Side-chain swaps in an antibody Fv against a bacterial GTP-binding protein

The target is a GTP-binding protein from Gammaproteobacteria: MSLPPHDFPHLVHELPEFRERIRVLQAEDAHFARLYERYLDVSRELHGLGQDGEPLTGQAAVLASRRVHLKGVLYEMLRGD

The starting Fv, with each chain numbered sequentially: VH: QVQLVQSGAEVKKPGSSVKVSCKASGGSINNYATSWVRQAPGQGLEWMGWIIPIIGYTNYAQKFQGRVIITADESSNTAYMELNSLKSEDTAVYYCAKFPPPVLIGGIVRYNFGLDIWGQGTMVTVSS VL: DIVLTQTPLSLPVSLGDQASISCRSSQSLRYSSSNISRHWYLQKPGQSPKLLIYKTSNRASGVPDRFSGSGSGTDFTLKISRVEAEDLGVYFCSQTIFNRPITFGAGTKLELK

In silico complex, binder last:
């Protein structure tokens, strides 16, 4: 099994209607770029814990909560203007 | 029922720094965002910045960028605002204020609310 | 930054009067159907500001129904149907749009004639 690349566009998968805007903001908005990197970091760490089908506990639950909040902040930036 | 209690009044010399604390009770600071707002004597309200502690995100007003540091400490349930290189025009009452917990709408967490709970304010006087 | 222009800056009243305070933004505060960012605060003498109205027309907990908010486009309004002594103080309009500075109007002092 090959691991997905660390730069896999996971947010584009969840918010496909914003594909182009994600690309633009990542390049042009430092706040967005910083938060997007944190979202990717949390997503990779959560994936590395490998909890398929199990209830989230401990560190995995904290990471999942952080990921949901990061996605929410990124979404608000994408739909703004 | 979150309550915010701030540290006491301070008198500072120009060029020094101040760090104001904002201790929360009745709920974890990780559950919401916290803003800092100041009010010079006889003046209106001026937003300084905010922190979303659960994700470590801070955003500062342009005017204070480079002089203000907003942090949060989950273990003490306390937010902090540090303002550096103080000038006489920094004399003001400094408030911490919180947003309500964000809501989940359509699988997305949203933060667009008013400041529902305010601390009592901390007077910072900057004089020679 | 979004500038909020609040009128009047001083509003002398008699108890029992109706009162109306207006706020106008330098740009639209609606970007989508879910982006509601207009708020009102009351600061009584010697006290911290308290949230009065959020998202244009919703009263905060414990706020009497004599307070109402409304707005459209760049304009929003706070109304007090019958002013009581406890309503005296300075009213601030405000806006919150994520990833933008939070801004306040200059304030309206509601005071006895």
């Amino acid at each position: 099994m090959s691991l997905p690349p660390h730069d896999f566009p996971h947010l584009v998968h969840e918010l496909p209607e914003f594909r182009e805007r994600i690309r633009v903001l990542q390049a042009e908005d430092a706040h967005f770029a910083r938060l997007y990197e944190r979202y990717l970091d949390v997503s990779r760490e959560l994936h590395g814990l490998g909890q398929d089908g199990e209830p989230l506990t401990g560190q995995a639950a904290v990471l999942a909560s952080r990921r949901v909040h990061l996605k929410g902040v990124l979404y608000e930036m994408l739909r703004g203007d | 029922q979150v309550q915010l209690v701030q540290s006491g009044a301070e008198v500072k010399k120009p060029g020094s720094s101040v760090k104001v604390s904002c201790k929360a009770s009745g709920g974890s600071i990780n559950n919401y965002a916290t803003s800092w707002v100041r009010q010079a004597p006889g003046q209106g309200l001026e937003w300084m910045g905010w922190i979303i502690p659960i994700i470590g995100y801070t955003n500062y007003a342009q005017k204070f960028q480079g002089r203000v540091i907003i942090t949060a400490d989950e273990s003490s349930n306390t937010a902090y605002m540090e303002l550096n290189s103080l000038k006489s025009e920094d004399t003001a009452v400094y408030y911490c204020a919180k947003f309500p917990p964000p809501v989940l709408i359509g699988g997305i967490v949203r933060y667009n609310f008013g400041l529902d709970i305010w601390g009592q304010g901390t007077m910072v006087t900057v004089s020679s | 930054d979004i500038v909020l222009t609040q009128t009047p800056l001083s509003l002398p009243v008699s108890l029992g009067d109706q009162a109306s305070i207006s706020c106008r933004s330098s740009q639209s505060l609606r970007y989508s159907s879910s982006n509601i960012s207009r708020h009102w605060y009351l600061q009584k003498p010697g006290q911290s500001p308290k949230l009065l109205i959020y998202k244009t027309s919703n009263r905060a907990s414990g706020v009497p129904d004599r307070f109402s908010g409304s707005g459209s486009g760049t304009d929003f309004t706070l109304k007090i149907s019958r002013v009581e002594a406890e309503d005296l103080g300075v009213y601030f309009c405000s806006q919150t749009i994520f990833n933008r500075p939070i801004t306040f109007g200059a304030g309206t002092k509601l005071e006895l004639k």

All structures and binding outcomes described here are computed predictions, not measurements.

The first step combines heavy-chain I55Y and N59Y in CDR-H2, and the pair is predicted to impair binding. In the starting design, which serves as the template, heavy-chain I55 rests against target L70 and hydrogen-bonds through its backbone to target R38, while heavy-chain N59 has no lasting contact. The variant yields no reliable pose. A tyrosine may be too bulky for the isoleucine's place, but either swap could be responsible, and both are dropped.

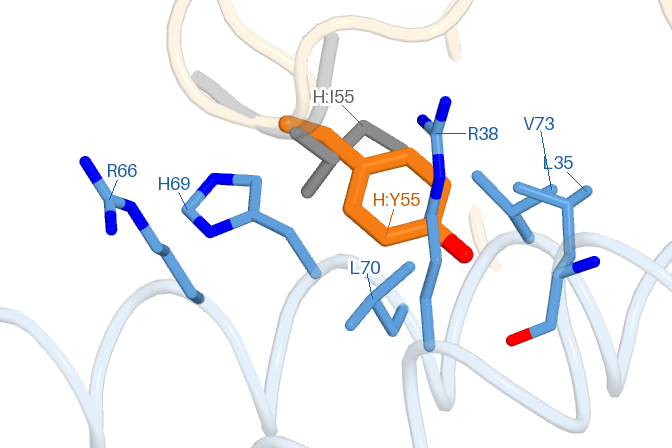
Heavy-chain I55Y, laid onto the earlier pose near target R38, R66 and L70, with the old side chain gray, the new one orange and target residues blue. Each close-up shows one of several predicted models, with close polar atoms joined by dashes; a bond that most other predictions lack is treated as absent in the text.

With heavy-chain I52L and Y57F, also in CDR-H2, predicted binding is unchanged. Leucine only grazes target V73, as isoleucine did. The ring at 57, now without its hydroxyl, goes from brushing target H31 and L35 to packing against them. The pose shifts, bringing heavy-chain Y111 onto target G72 and letting light-chain N35 hydrogen-bond to the backbone of target R79. These contacts bring no net benefit, so the template stays.

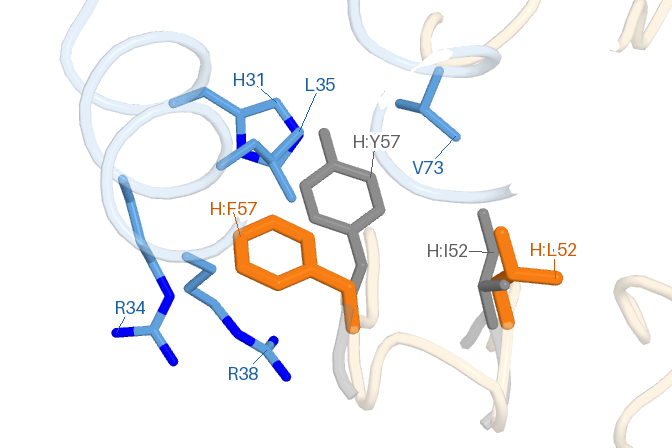
Heavy-chain Y57F and I52L with target H31, L35 and V73.

Heavy-chain I54V with N59I, in the same loop, comes out behind in the prediction. The template's I54 lies against target H69 and makes a backbone hydrogen bond to target R66; the variant cannot be placed with confidence. Valine offers one carbon less for packing, and isoleucine at 59 removes a polar amide. Either might matter, and neither is kept.

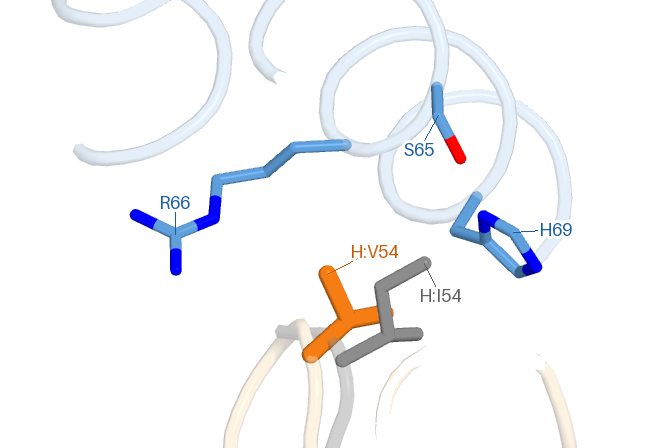
Heavy-chain I54V with target S65, R66 and H69.

Light-chain N35K, in CDR-L1, is disfavored by the calculation. The asparagine sits at the edge of contact with target R79, and with lysine there no dependable pose emerges. Repulsion between two long, positively charged side chains is a plausible cause. The template keeps its asparagine.

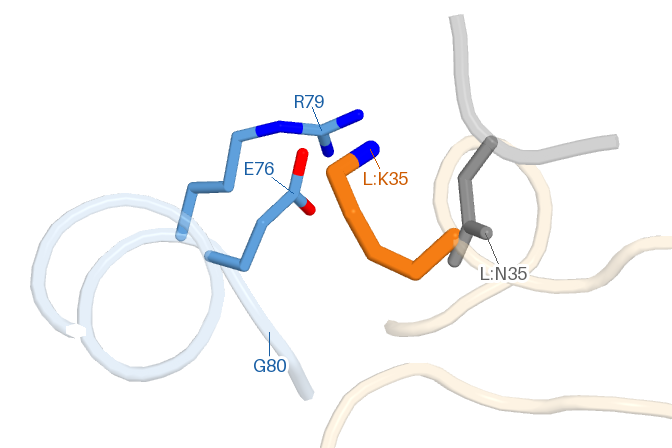
Light-chain N35K, laid onto the earlier pose near target E76, R79 and G80.

The next step, heavy-chain N112Q in CDR-H3, makes no difference to predicted binding. Neither the shorter nor the longer amide holds a contact with the target. A shifted pose puts heavy-chain Y57 against target M77 and gives light-chain R30 a salt bridge to target D81, but the swap is not adopted.

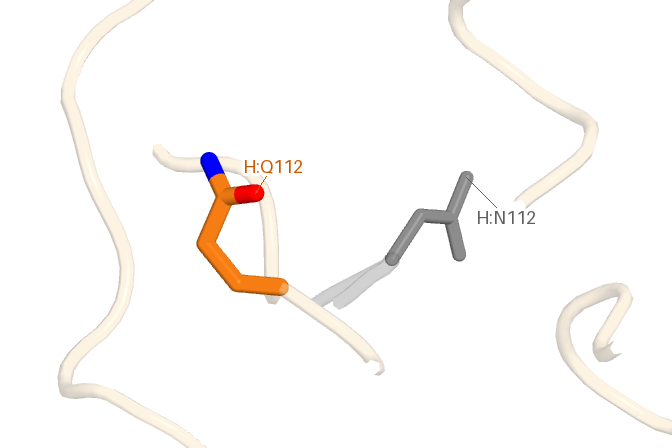
Heavy-chain N112Q, with the old binder laid onto the new pose and no target residue close enough to draw.

Heavy-chain G56E, in CDR-H2, brings a predicted gain. Glycine had no stable contact, whereas the glutamate residue forms a backbone hydrogen bond to target R38 as the pose adjusts. An acid is a reasonable neighbor for arginine, but a backbone bond does not require one, so the benefit may come from how the loop sits once the flexible glycine is gone. This variant becomes the template.

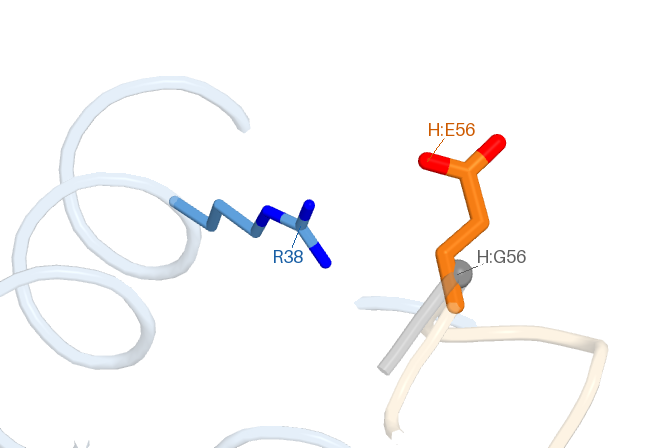
Heavy-chain G56E with target R38.

Pairing heavy-chain I55Y with E56W produces a large predicted loss. In the template, heavy-chain I55 nestles against target H69, L70 and V73, and both swapped residues make backbone hydrogen bonds to target R38. The variant has no trustworthy pose. Two adjacent large rings probably crowd this close-fitting turn, although their separate effects are unknown. Both are discarded.

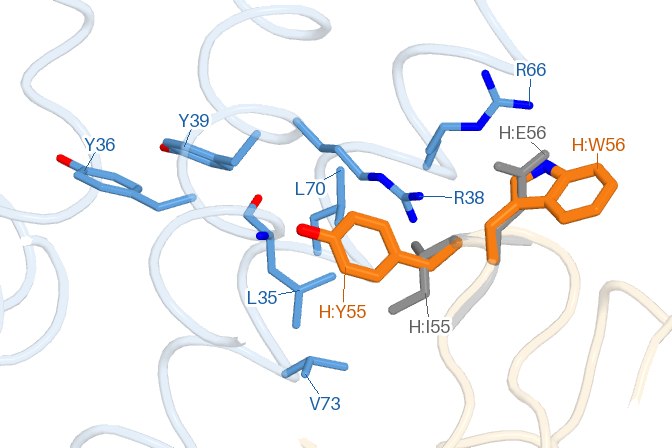
Heavy-chain I55Y and E56W, laid onto the earlier pose near target R38, R66, L70 and V73.

Predicted binding holds level with heavy-chain E56Y and P102Y, the latter in CDR-H3. Tyrosine at 56 loses the hydrogen bond and only skims target R38, while tyrosine at 102 packs against target H69 as proline did. Heavy-chain I55, Y57 and V109 pick up contacts with target R66, V73 and H69, respectively, which may compensate. Glutamate at 56 thus appears replaceable, at least in this pairing, but the template is retained.

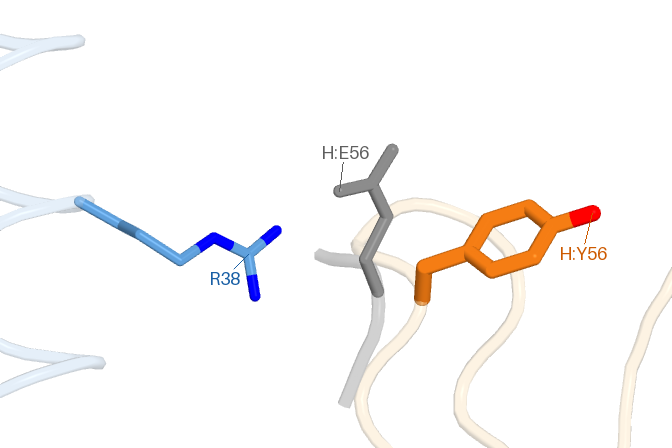
Heavy-chain E56Y with target R38.

Heavy-chain V109L, in CDR-H3, is predicted to improve binding. Valine packs against target V68 alone; leucine keeps that contact and also reaches target H69. Its extra carbon probably lets it cover more of the helix surface while remaining nonpolar. The swap enters the template.

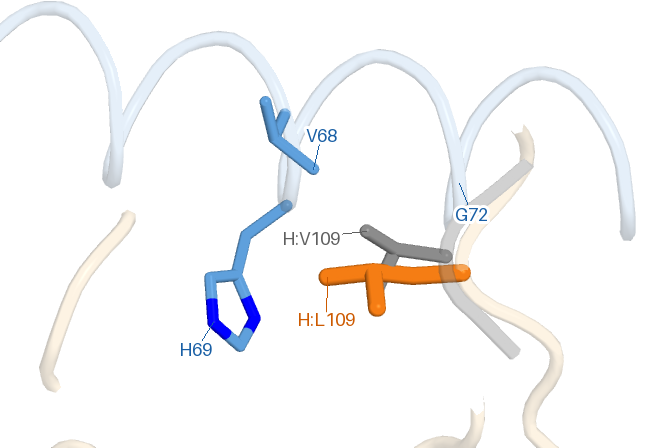
Heavy-chain V109L with target V68, H69 and G72.

With light-chain F98S and N99H, both in CDR-L3, predicted binding is reduced. The phenylalanine spans target V73, E76 and M77. Serine touches only E76 of these, though it adds a hydrogen bond to that residue's backbone. Histidine at 99 packs against target M77, which asparagine hardly reached, and heavy-chain Y57 loses its contact with target H31. In this setting the new contacts apparently do not repay the lost ones, and the pair is set aside.

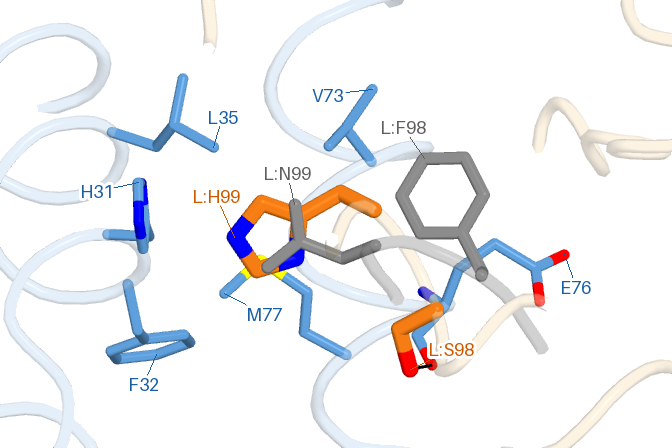
Light-chain F98S and N99H with target V73, E76 and M77.

The following step joins light-chain F98S to heavy-chain G114Y in CDR-H3, and it comes out ahead in the prediction. Serine again exchanges the ring's broad packing for contact with target E76 and a hydrogen bond to its backbone. Heavy-chain position 114 has no steady target contact as glycine or tyrosine, but neighboring F113 now packs against target E76. The tyrosine may act indirectly by repositioning the loop, although neither swap can be credited alone. Both are carried forward.

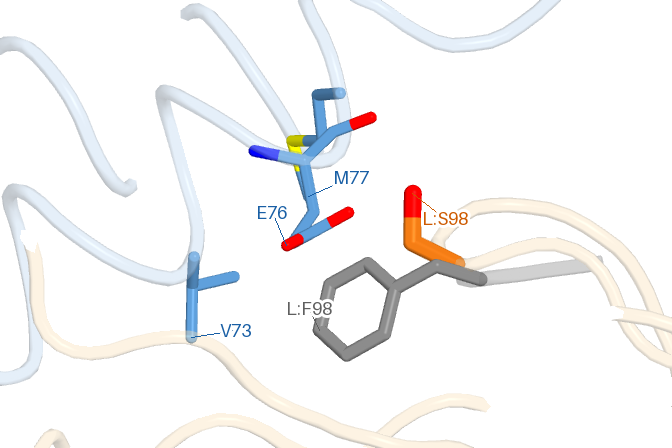
Light-chain F98S with target V73, E76 and M77.

Light-chain N99H by itself leaves predicted binding about where it was. In this template the asparagine hydrogen-bonds to target D29 and packs against target M77. Histidine keeps the M77 contact and trades D29 for target D81, packing against it and bonding to its backbone, to which light-chain R100 also gains a bond. The exchange looks roughly even, and the template stands.

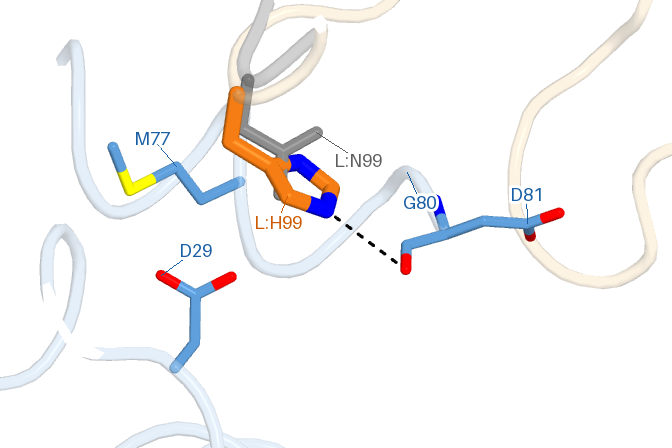
Light-chain N99H with target D29, M77, G80 and D81.

Combined with heavy-chain F99S at the base of CDR-H3, light-chain N99H is favored by the calculation. The histidine packs against target M77 and lacks the asparagine's bond to target D29. Heavy-chain position 99 makes no lasting target contact before or after, and heavy-chain F113 leaves target E76. These contacts do not explain the gain. Since the histidine alone was neutral, the serine probably contributes, perhaps by changing how the loop is supported. Both swaps join the template.

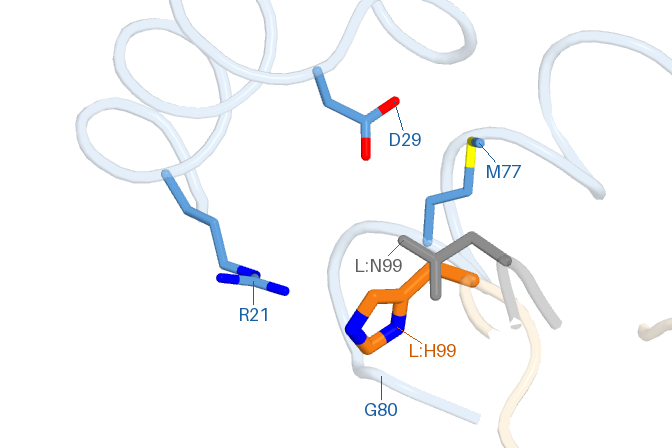
Light-chain N99H with target R21, D29, M77 and G80.

Light-chain S32D in CDR-L1, together with S98E in CDR-L3, falls far behind in the prediction. Position 32 stays out of steady contact. Glutamate at 98 gives up serine's hold on target E76, instead packing against target G80 and bonding to the backbone of target D81. Heavy-chain R110 gains packing on target E76, and light-chain H99 on target V73 and E76, to no avail. Adding negative charge near the target's acidic E76 and D81 is a likely cost, though the blame cannot be divided between the swaps. The template is unaltered.

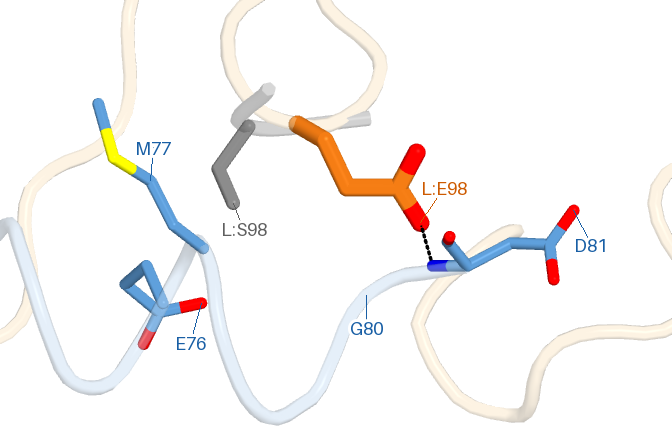
Light-chain S98E with target E76, M77, G80 and D81.

Heavy-chain N30R in CDR-H1 and F113Y in CDR-H3 give neither a predicted gain nor a loss. Both positions go from no stable contact to a glancing one, arginine with target V62 and tyrosine with target V73. Heavy-chain N31 meets target H69, light-chain H99 meets target V73, and light-chain S98 moves its packing from target E76 to G80. Such rearrangements seem to balance out, and the pair is not kept.

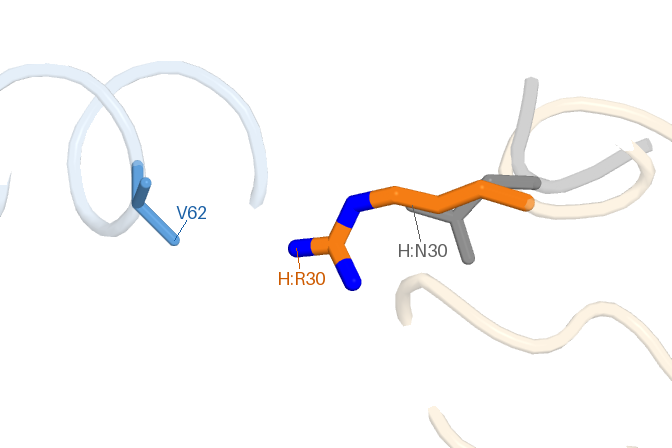
Heavy-chain N30R with target V62.

For heavy-chain V103T, in CDR-H3, predicted binding is again unchanged. Threonine preserves valine's shape while replacing a methyl with a hydroxyl, and neither residue engages the target. The valine remains.

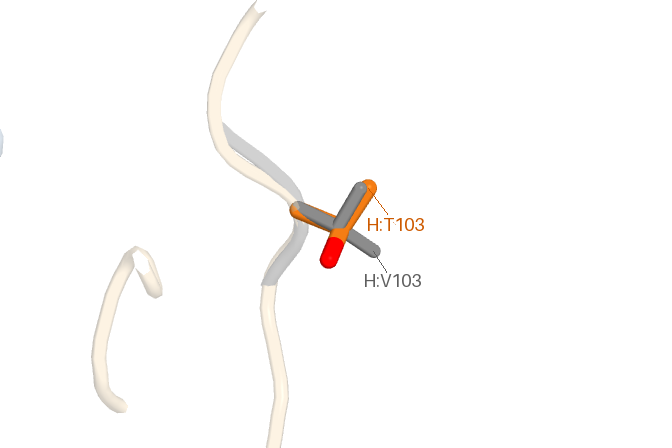
Heavy-chain V103T, with no target residue close enough to draw.

Heavy-chain N30R on its own ties with the template in the prediction. The arginine just reaches target V62, a nonpolar residue that offers its charge no partner. Heavy-chain N31, N59 and Y111 gain packing on target H69, H31 and G72, respectively, while heavy-chain I108 loses target K71. The swap is left out.

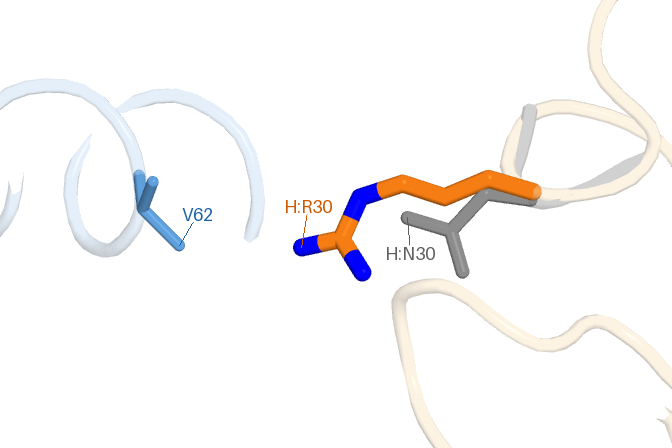
Heavy-chain N30R with target V62.

The best design overall is therefore the template carrying heavy-chain G56E, F99S, V109L and G114Y with light-chain F98S and N99H. It comes out far ahead of the starting design in predicted binding, and its interface is modelled with confidence.

Its sequence is: VH: QVQLVQSGAEVKKPGSSVKVSCKASGGSINNYATSWVRQAPGQGLEWMGWIIPIIEYTNYAQKFQGRVIITADESSNTAYMELNSLKSEDTAVYYCAKSPPPVLIGGILRYNFYLDIWGQGTMVTVSS VL: DIVLTQTPLSLPVSLGDQASISCRSSQSLRYSSSNISRHWYLQKPGQSPKLLIYKTSNRASGVPDRFSGSGSGTDFTLKISRVEAEDLGVYFCSQTISHRPITFGAGTKLELK

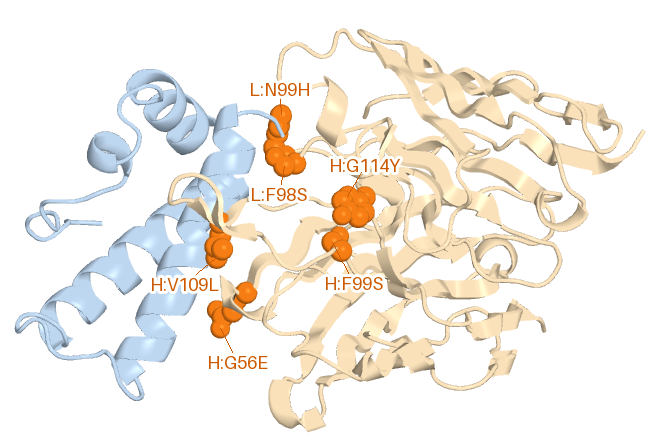
The whole final complex, with the target pale blue, the binder pale orange and side chains that differ from the start as orange spheres.

Against this target, the predictions favor a largely nonpolar heavy-chain surface on the helix running through target S65 to M77, with polar contacts around it. In CDR-H2, isoleucine suits both 54 and 55, which between them cover target S65, R66, H69, L70 and V73 and make backbone hydrogen bonds to target R66 and R38. Glutamate is preferred to glycine at heavy-chain 56, where the final model shows a backbone bond to target R38 and a salt bridge to target R66. An aromatic ring at heavy-chain 57 covers target H31, L35, V73 and M77, and heavy-chain N59 hydrogen-bonds to target H31.

In CDR-H3, leucine is favored over valine at 109, where it spans target V68 and H69. Heavy-chain P102 and Y111 also meet target H69, I108 lies against target K71 and Y75, and R110 pairs with target E76 despite the nearby positive charge of target R79. Heavy-chain S99 and Y114 belong to favored combinations without holding target contacts. On the light chain, a small hydrogen-bonding serine at 98 and a histidine at 99 fit target E76 and M77, but are favored only alongside those heavy-chain changes.

The calculations argue against lysine at light-chain 35 beside target R79, and against acids placed together at light-chain 32 and 98. They also disfavor the pairs that put tyrosine at heavy-chain 55, shorten heavy-chain I54 or replace heavy-chain N59. Extra contacts at the margins often leave predicted binding unchanged, so a new contact alone is little reason to keep a swap.